# Nanobody mutations against a Flavobacterium TonB C-terminal domain-containing protein

Target sequence: MKNYLFLFLCLLTQNLFSQENVDKKALKKEYFTTAEIDVKPEFPGGGEKMYSFIAKNYKIPESKEKIIGKIYIVFIVETDGSILDVKITKDIGHGTGEEAIRVIKMFPKWKPGEKNGEKVRVQYQIPISIN

Starting nanobody: DVQLVESGGGSVQAGGSLRLSCAASGRTDSIFSRAWFRQAPGKEREFVVAILMYDDSTSYADSVKGRFTISVDNAKDTVYLQMNSLKPEDTAVYYCAAEAPPDGDSDQKDYWGLGTQVTVSS

Structure prediction before any mutation:
């Protein structure tokens, strides 16, 4: 008869470590909407400073057609304030969305959002208007 | 800017259902999210549900999951809260909320309705 007691104890410890790792990964994927949290994430100096930054750095693409409309952008503000996963959800076209992504990626670190006194990952949305 | 008007509140017995409505007017094309909050007497206002306008993703408070459902009618700029299996603990003033930038794309701002009373008797 083999020594199954030793093998059983080894399998038990391996299962416990595997379960913990799965739980950590699942928790790390979650993010909150701005409505769910206590303190919203904030560009340094507030939203007025954010739009001034965008206006200063955004270069309207050249086009034969007049470019007018709104570009909608969504991104994640991490717990350290870094900006990740920048996506355009509505675009005008003519390269306007690509230019928006470039400018958003230039953002300084934000003040992260908070829930129950803890820094949390938050999905944030902004429009950019071209008039 | 943005105005929000709730309707559909009232009194029901426990186990009953109500449907709240929140009509938005003004700069509704700028709204990023719609939400419901509630405030019971002597308690802080609490989050109930939110919906993101760009992809219709939703987030519910644990206390209402499986009982409450948010939906949107974009043609009417109106969100609904279907409340099923109501409990006395759901008694509160229900507020709808929206997030949008002010005119000129300056800061994001929270807009609130005046609230609608929901009373659930045992």

The site on this TonB C-terminal domain-containing protein spans a strand surface, including Y72, V74, T89 and Q123 to P127, and a helix-and-loop region around T33 to K40. Numbering is sequential along each chain, not an antibody scheme. All structures and binding outcomes here are computed, not measured.

At the start, binder F32, Y54, P101 and Q108 meet the strands. Binder F47, L52 and S59 sit by target T33 to E36, and binder E99 and D110 form salt bridges with target K40. Each design mutates the incumbent, the best binder so far.

1. What Q to N at position 108 produces is essentially unaltered predicted binding. In CDR3, Q108 rests against target Y124 and hydrogen-bonds to the Q125 backbone. The shorter N108 keeps the packing and bonds to Y124 instead, plausibly an even trade. The starting nanobody remains the incumbent.

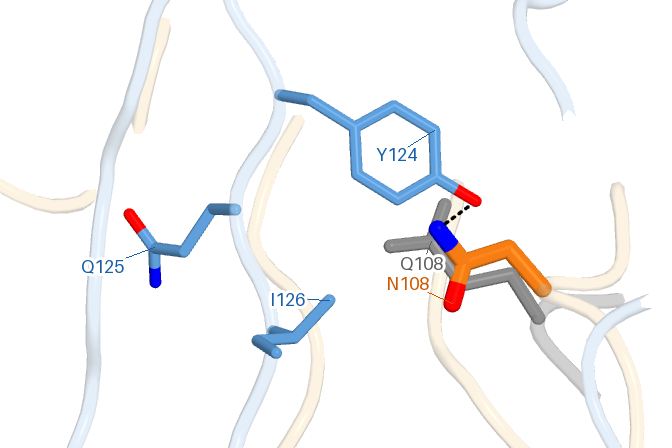
Q to N at position 108, with the old side chain gray, the new one orange, and target Y124, Q125 and I126 blue. In every panel, a dashed line is a polar contact in that particular model; a bond that most other predictions lack is treated as absent in the text.

2. Built from the incumbent, the design with S to V at position 30 is predicted to be neither stronger nor weaker. In CDR1, S30 only grazes target K70 and Y72, and valine finds no lasting contact. The pose moves and binder Q108 loses its backbone bond, at little apparent cost. Serine stays.

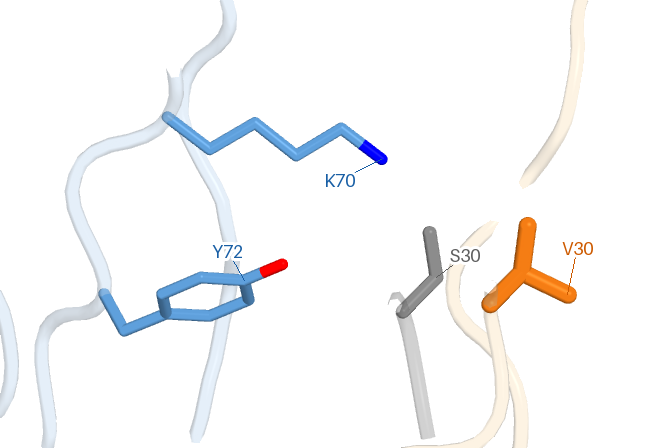
S to V at position 30, with target K70 and Y72.

3. With L to T at position 52, the nanobody is expected to bind about the same. This CDR2 leucine packs against target T33, which threonine only brushes. Binder E99 gains contact with target A35 while binder Q108 loses its backbone bond, changes that may offset each other. The incumbent stands.

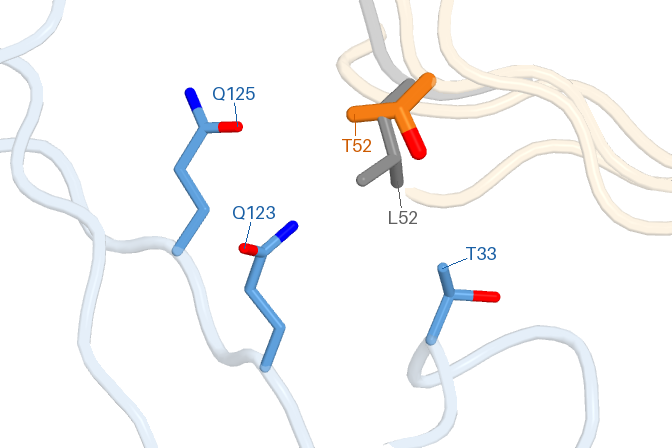
L to T at position 52, with target T33, Q123 and Q125.

4. F to L at position 32 produces tighter predicted binding. The CDR1 phenylalanine lies against target Q125, I126 and P127, whereas leucine meets Y72, Q125 and P127. Binder Y54 trades target V74, T89 and Q123 for Y72, and binder D55 and E99 pick up target T89 and A35, respectively. A smaller, flexible hydrophobe may fit these strands better. This design becomes the incumbent.

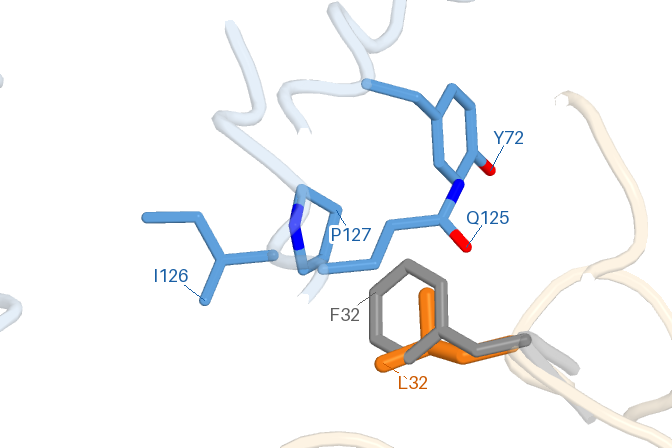
F to L at position 32, with target Y72, Q125, I126 and P127.

5. The design with D to N at position 55 is modelled as a weaker binder than the incumbent. In CDR2, D55 leans on target T89, but the neutral amide has no stable partner. Binder Y54 returns from target Y72 to V74 and T89, and binder D107 bonds to the target G47 backbone, apparently without compensating. Aspartate stays.

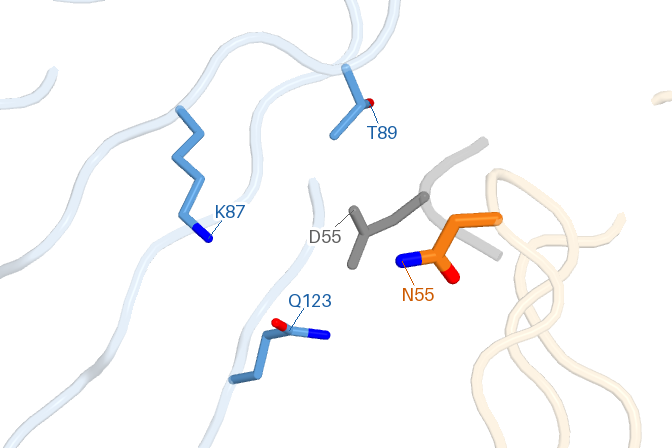
D to N at position 55, with target K87, T89 and Q123.

6. With D to Y at position 110, the nanobody is predicted to bind far worse. This CDR3 aspartate pairs with target K40, a salt bridge that tyrosine cannot make. That loss is a likely cause, though the variant has no reliable pose to inspect. It is dropped.

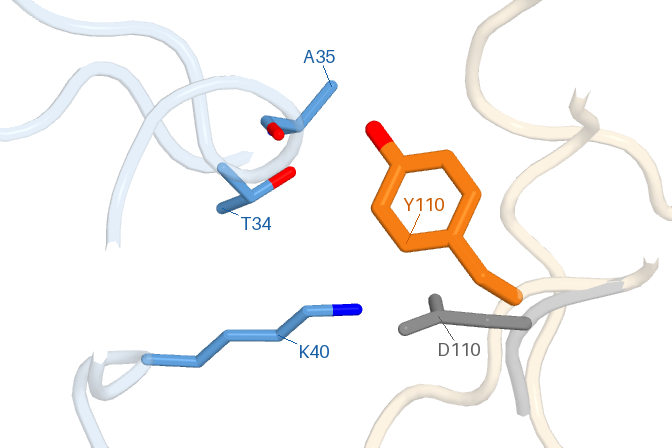
D to Y at position 110, laid onto the incumbent's pose, with target T34, A35 and K40.

7. What D to E at position 107 produces is much weaker predicted binding. In CDR3, D107 sits near the similarly charged target E42. The longer glutamate only skims target G47, and binder D55 loses target T89. These small changes do not explain so large a drop. The incumbent stands.

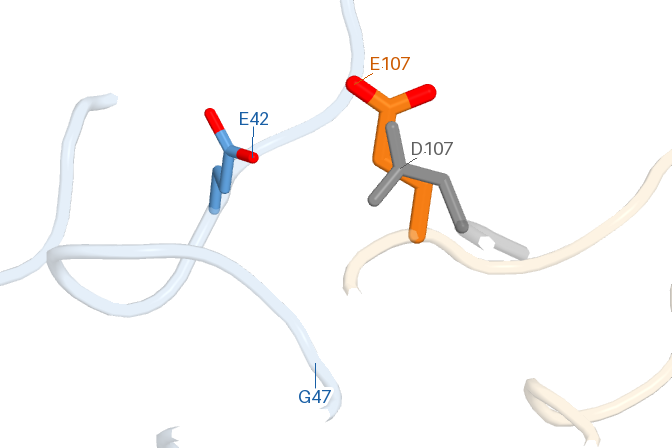
D to E at position 107, with target E42 and G47.

8. Made from the incumbent, the design with L to Y at position 32 is computed to be much the weaker binder. Leucine fits against target Y72, Q125 and P127, while the tyrosine variant cannot be placed with confidence. A ring with a hydroxyl may be too bulky or polar here. Leucine stays.

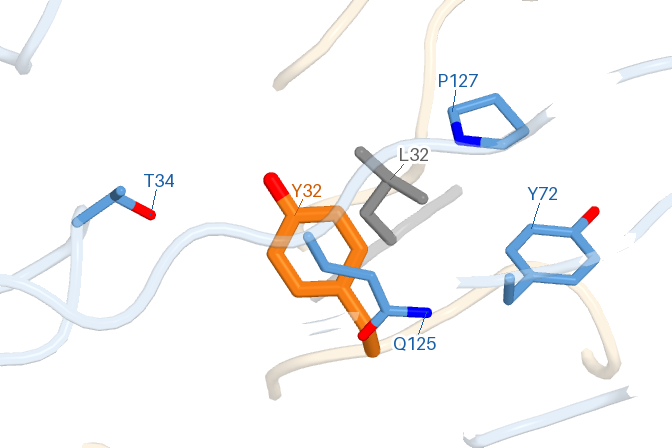
L to Y at position 32, with target T34, Y72, Q125 and P127.

9. With L to F at position 52, the nanobody is expected to bind worse. Both side chains touch target T33, Q123 and Q125, so the contacts alone give no explanation. The larger ring finds no new partner and is not kept.

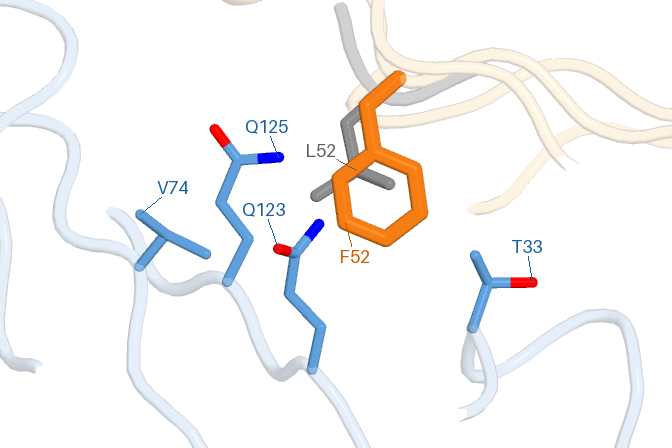
L to F at position 52, with target T33, V74, Q123 and Q125.

10. Together, L to V at position 52 and D to G at position 107 produce tighter predicted binding. Valine keeps target T33 but releases Q123 and Q125. Glycine removes a negative charge near target E42 and only grazes G47. Binder Y54 leaves target Y72 to regain V74, T89 and its Q123 hydrogen bond, while binder L32 and D55 lose target P127 and T89, respectively. More room for Y54 or less repulsion could help, but neither mutation is tested alone. Both enter the incumbent.

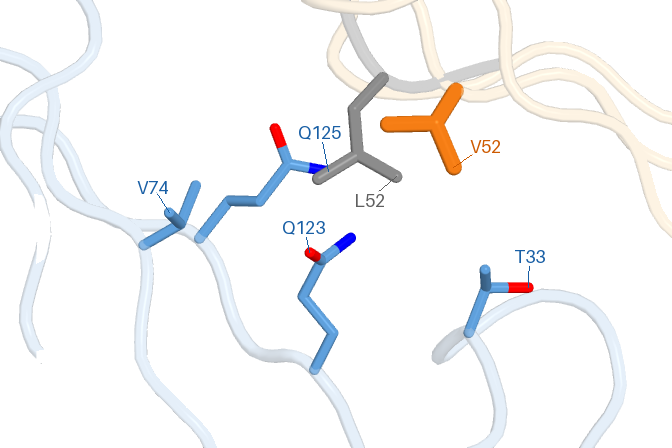
L to V at position 52, with target T33, V74, Q123 and Q125.

11. Built from this incumbent, the design with Q to N at position 108 is the stronger predicted binder. Here Q108 only rests on target Y124, whereas N108 hydrogen-bonds to the Q125 backbone. Binder F37 and D105 gain target A35 and Y51, respectively, although binder E99 loses packing on target T34 and A35. The mutation now adds the backbone bond it removed in design 1, which may explain the different outcome. N108 is carried forward.

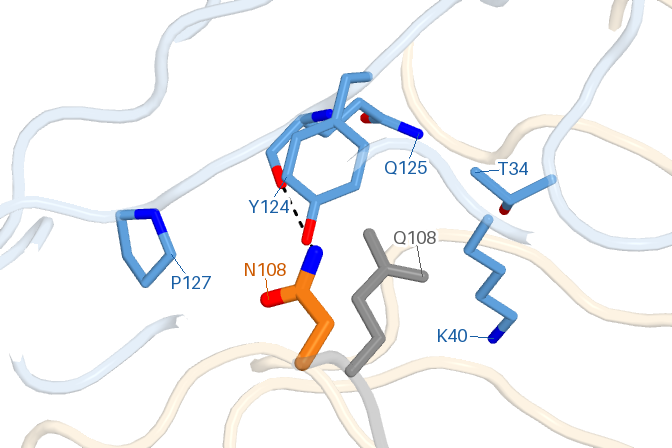
Q to N at position 108, with target Y124, Q125 and P127.

12. With Y to R at position 54, the nanobody is predicted to bind far worse. The CDR2 tyrosine covers target V74, T89 and Q125 and hydrogen-bonds to Q123. Arginine instead lies against Y72, T89 and K90. Losing the ring's contacts and placing a positive charge beside K90 probably both hurt. Tyrosine stays.

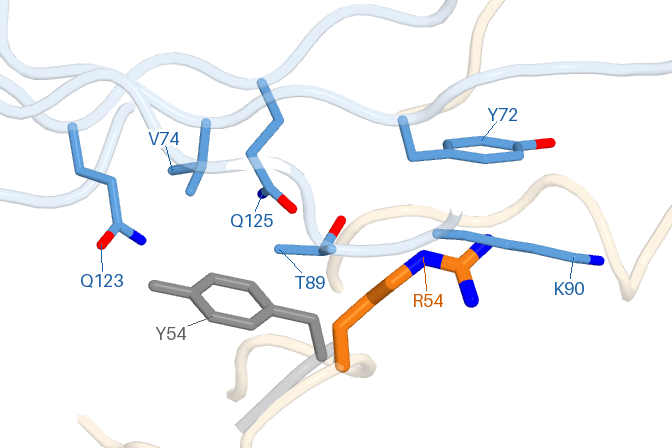
Y to R at position 54, with target Y72, V74, T89, K90, Q123 and Q125.

13. What L to I at position 32 produces is far weaker modelled binding. L32 packs against target Y72 and Q125 and makes a backbone hydrogen bond to Q125; isoleucine retains only the Q125 packing. Binder N108 switches its bond to target Y124, and the binder F37 and D105 contacts disappear. Branching nearer the backbone may unsettle the wider fit. The incumbent stands.

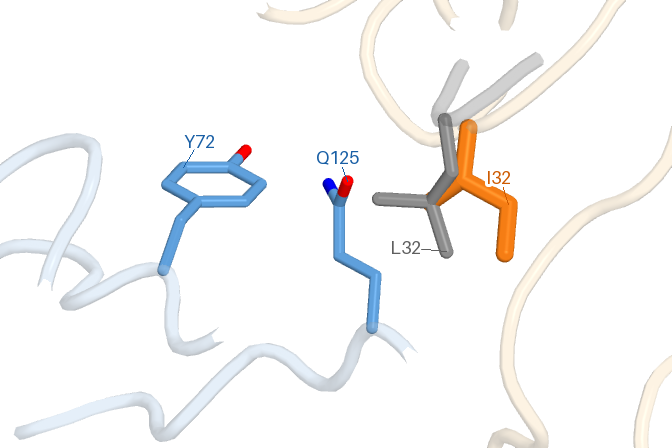
L to I at position 32, with target Y72 and Q125.

14. The design combining S to G at position 30 with D to Y at position 110 is predicted to be much weaker than the incumbent. Position 30 just brushes target Y72 either way. Y110 contacts target A35 and K40 and bonds to the A35 backbone, but both salt bridges to K40 vanish. Binder Y54 also loses target Q125, and binder D105 loses target Y51. Design 6 suggests Y110 is responsible, though on an earlier background. Neither mutation is kept.

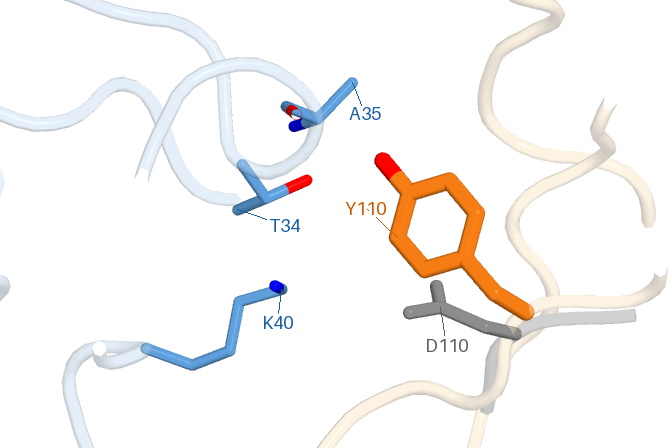
D to Y at position 110, with target T34, A35 and K40.

15. With N to G at position 108, the nanobody is expected to bind far worse. Glycine loses the bond to the target Q125 backbone and holds no steady contact. The binder repositions, and its F37 and D105 contacts go too, suggesting that asparagine anchors CDR3. N108 stays.

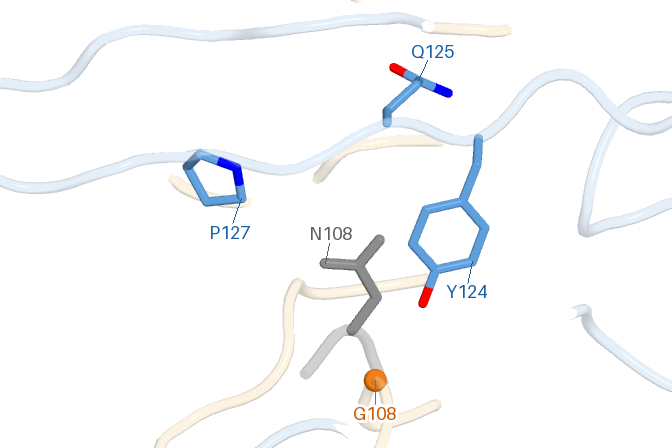
N to G at position 108, with target Y124, Q125 and P127.

16. A to G at position 50 and N to F at position 108 together produce much weaker predicted binding. In CDR2, A50 lightly touches target T33 and A35, while binder N108 makes a bond to target Q125 that a phenyl ring cannot. The variant's pose is too uncertain to interpret, and the two effects cannot be separated. Both mutations are dropped.

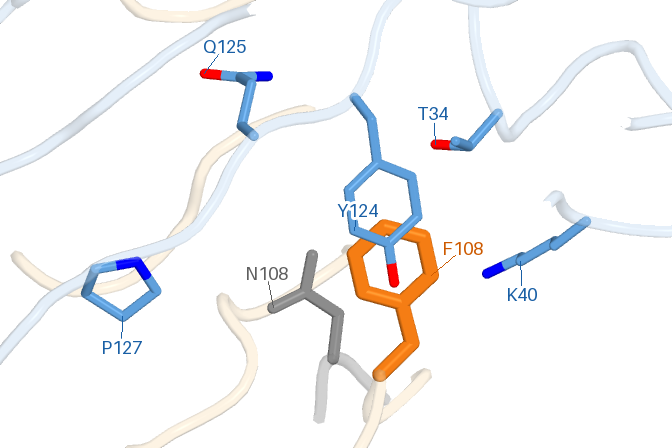
N to F at position 108, laid onto the incumbent's pose, with target Y124, Q125 and P127.

17. The design with A to I at position 35 and N to L at position 108 is computed to be far weaker than the incumbent. In CDR1, I35 packs against target A35, which alanine hardly reaches. L108 exchanges the target Q125 backbone bond for packing on T34 and Y124. Binder S33 gains a bond to target Q125, but binder L32 loses its own, Y54 loses its packing there, and F37 leaves target A35. New packing seemingly cannot offset these losses, though neither mutation can be blamed alone. The incumbent stands.

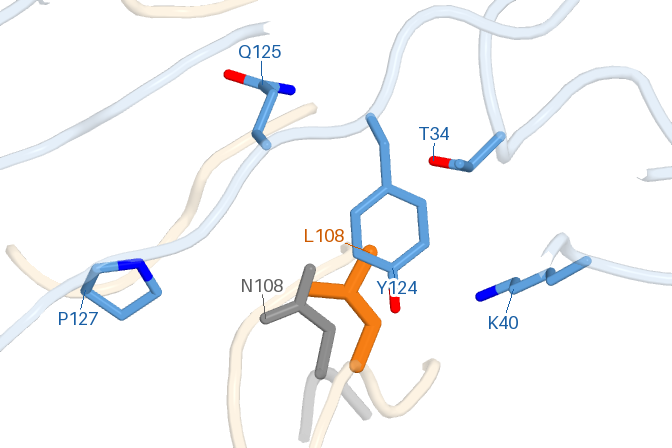
N to L at position 108, with target T34, Y124 and Q125.

The best design overall carries L32, V52, G107 and N108. It is predicted to bind far better than the start, with a confidently modelled interface.

Final nanobody: DVQLVESGGGSVQAGGSLRLSCAASGRTDSILSRAWFRQAPGKEREFVVAIVMYDDSTSYADSVKGRFTISVDNAKDTVYLQMNSLKPEDTAVYYCAAEAPPDGDSGNKDYWGLGTQVTVSS

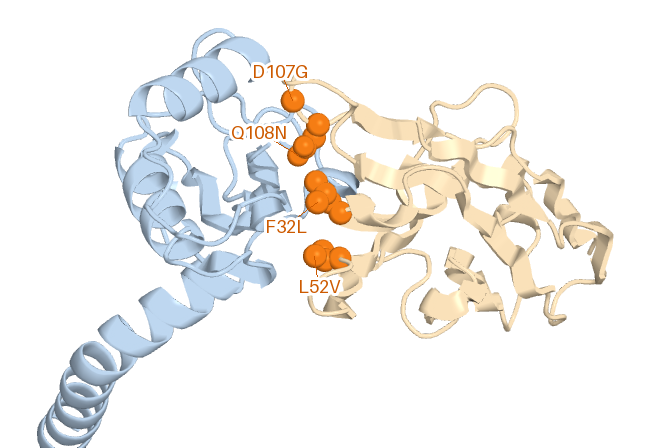
The final complex, with the target pale blue, the binder pale orange and the mutated side chains as orange spheres.

On the target's strands, the predictions favor binder leucine at 32 against Y72 and Q125, tyrosine at 54 across V74, T89, Q123 and Q125, and asparagine at 108 bonded to the Q125 backbone. At target K40, they favor acidic side chains at binder 99 and 110. Valine at 52 and glycine at 107 are favored as a pair. Binder F37, F47, S59, P101 and D105 complete the interface, although these, like E99, are never varied.

The predictions disfavor aromatic rings or isoleucine at 32, phenylalanine at 52, arginine at 54, asparagine at 55, glutamate at 107 and tyrosine at 110, along with designs that lack a hydrogen-bonding side chain at 108.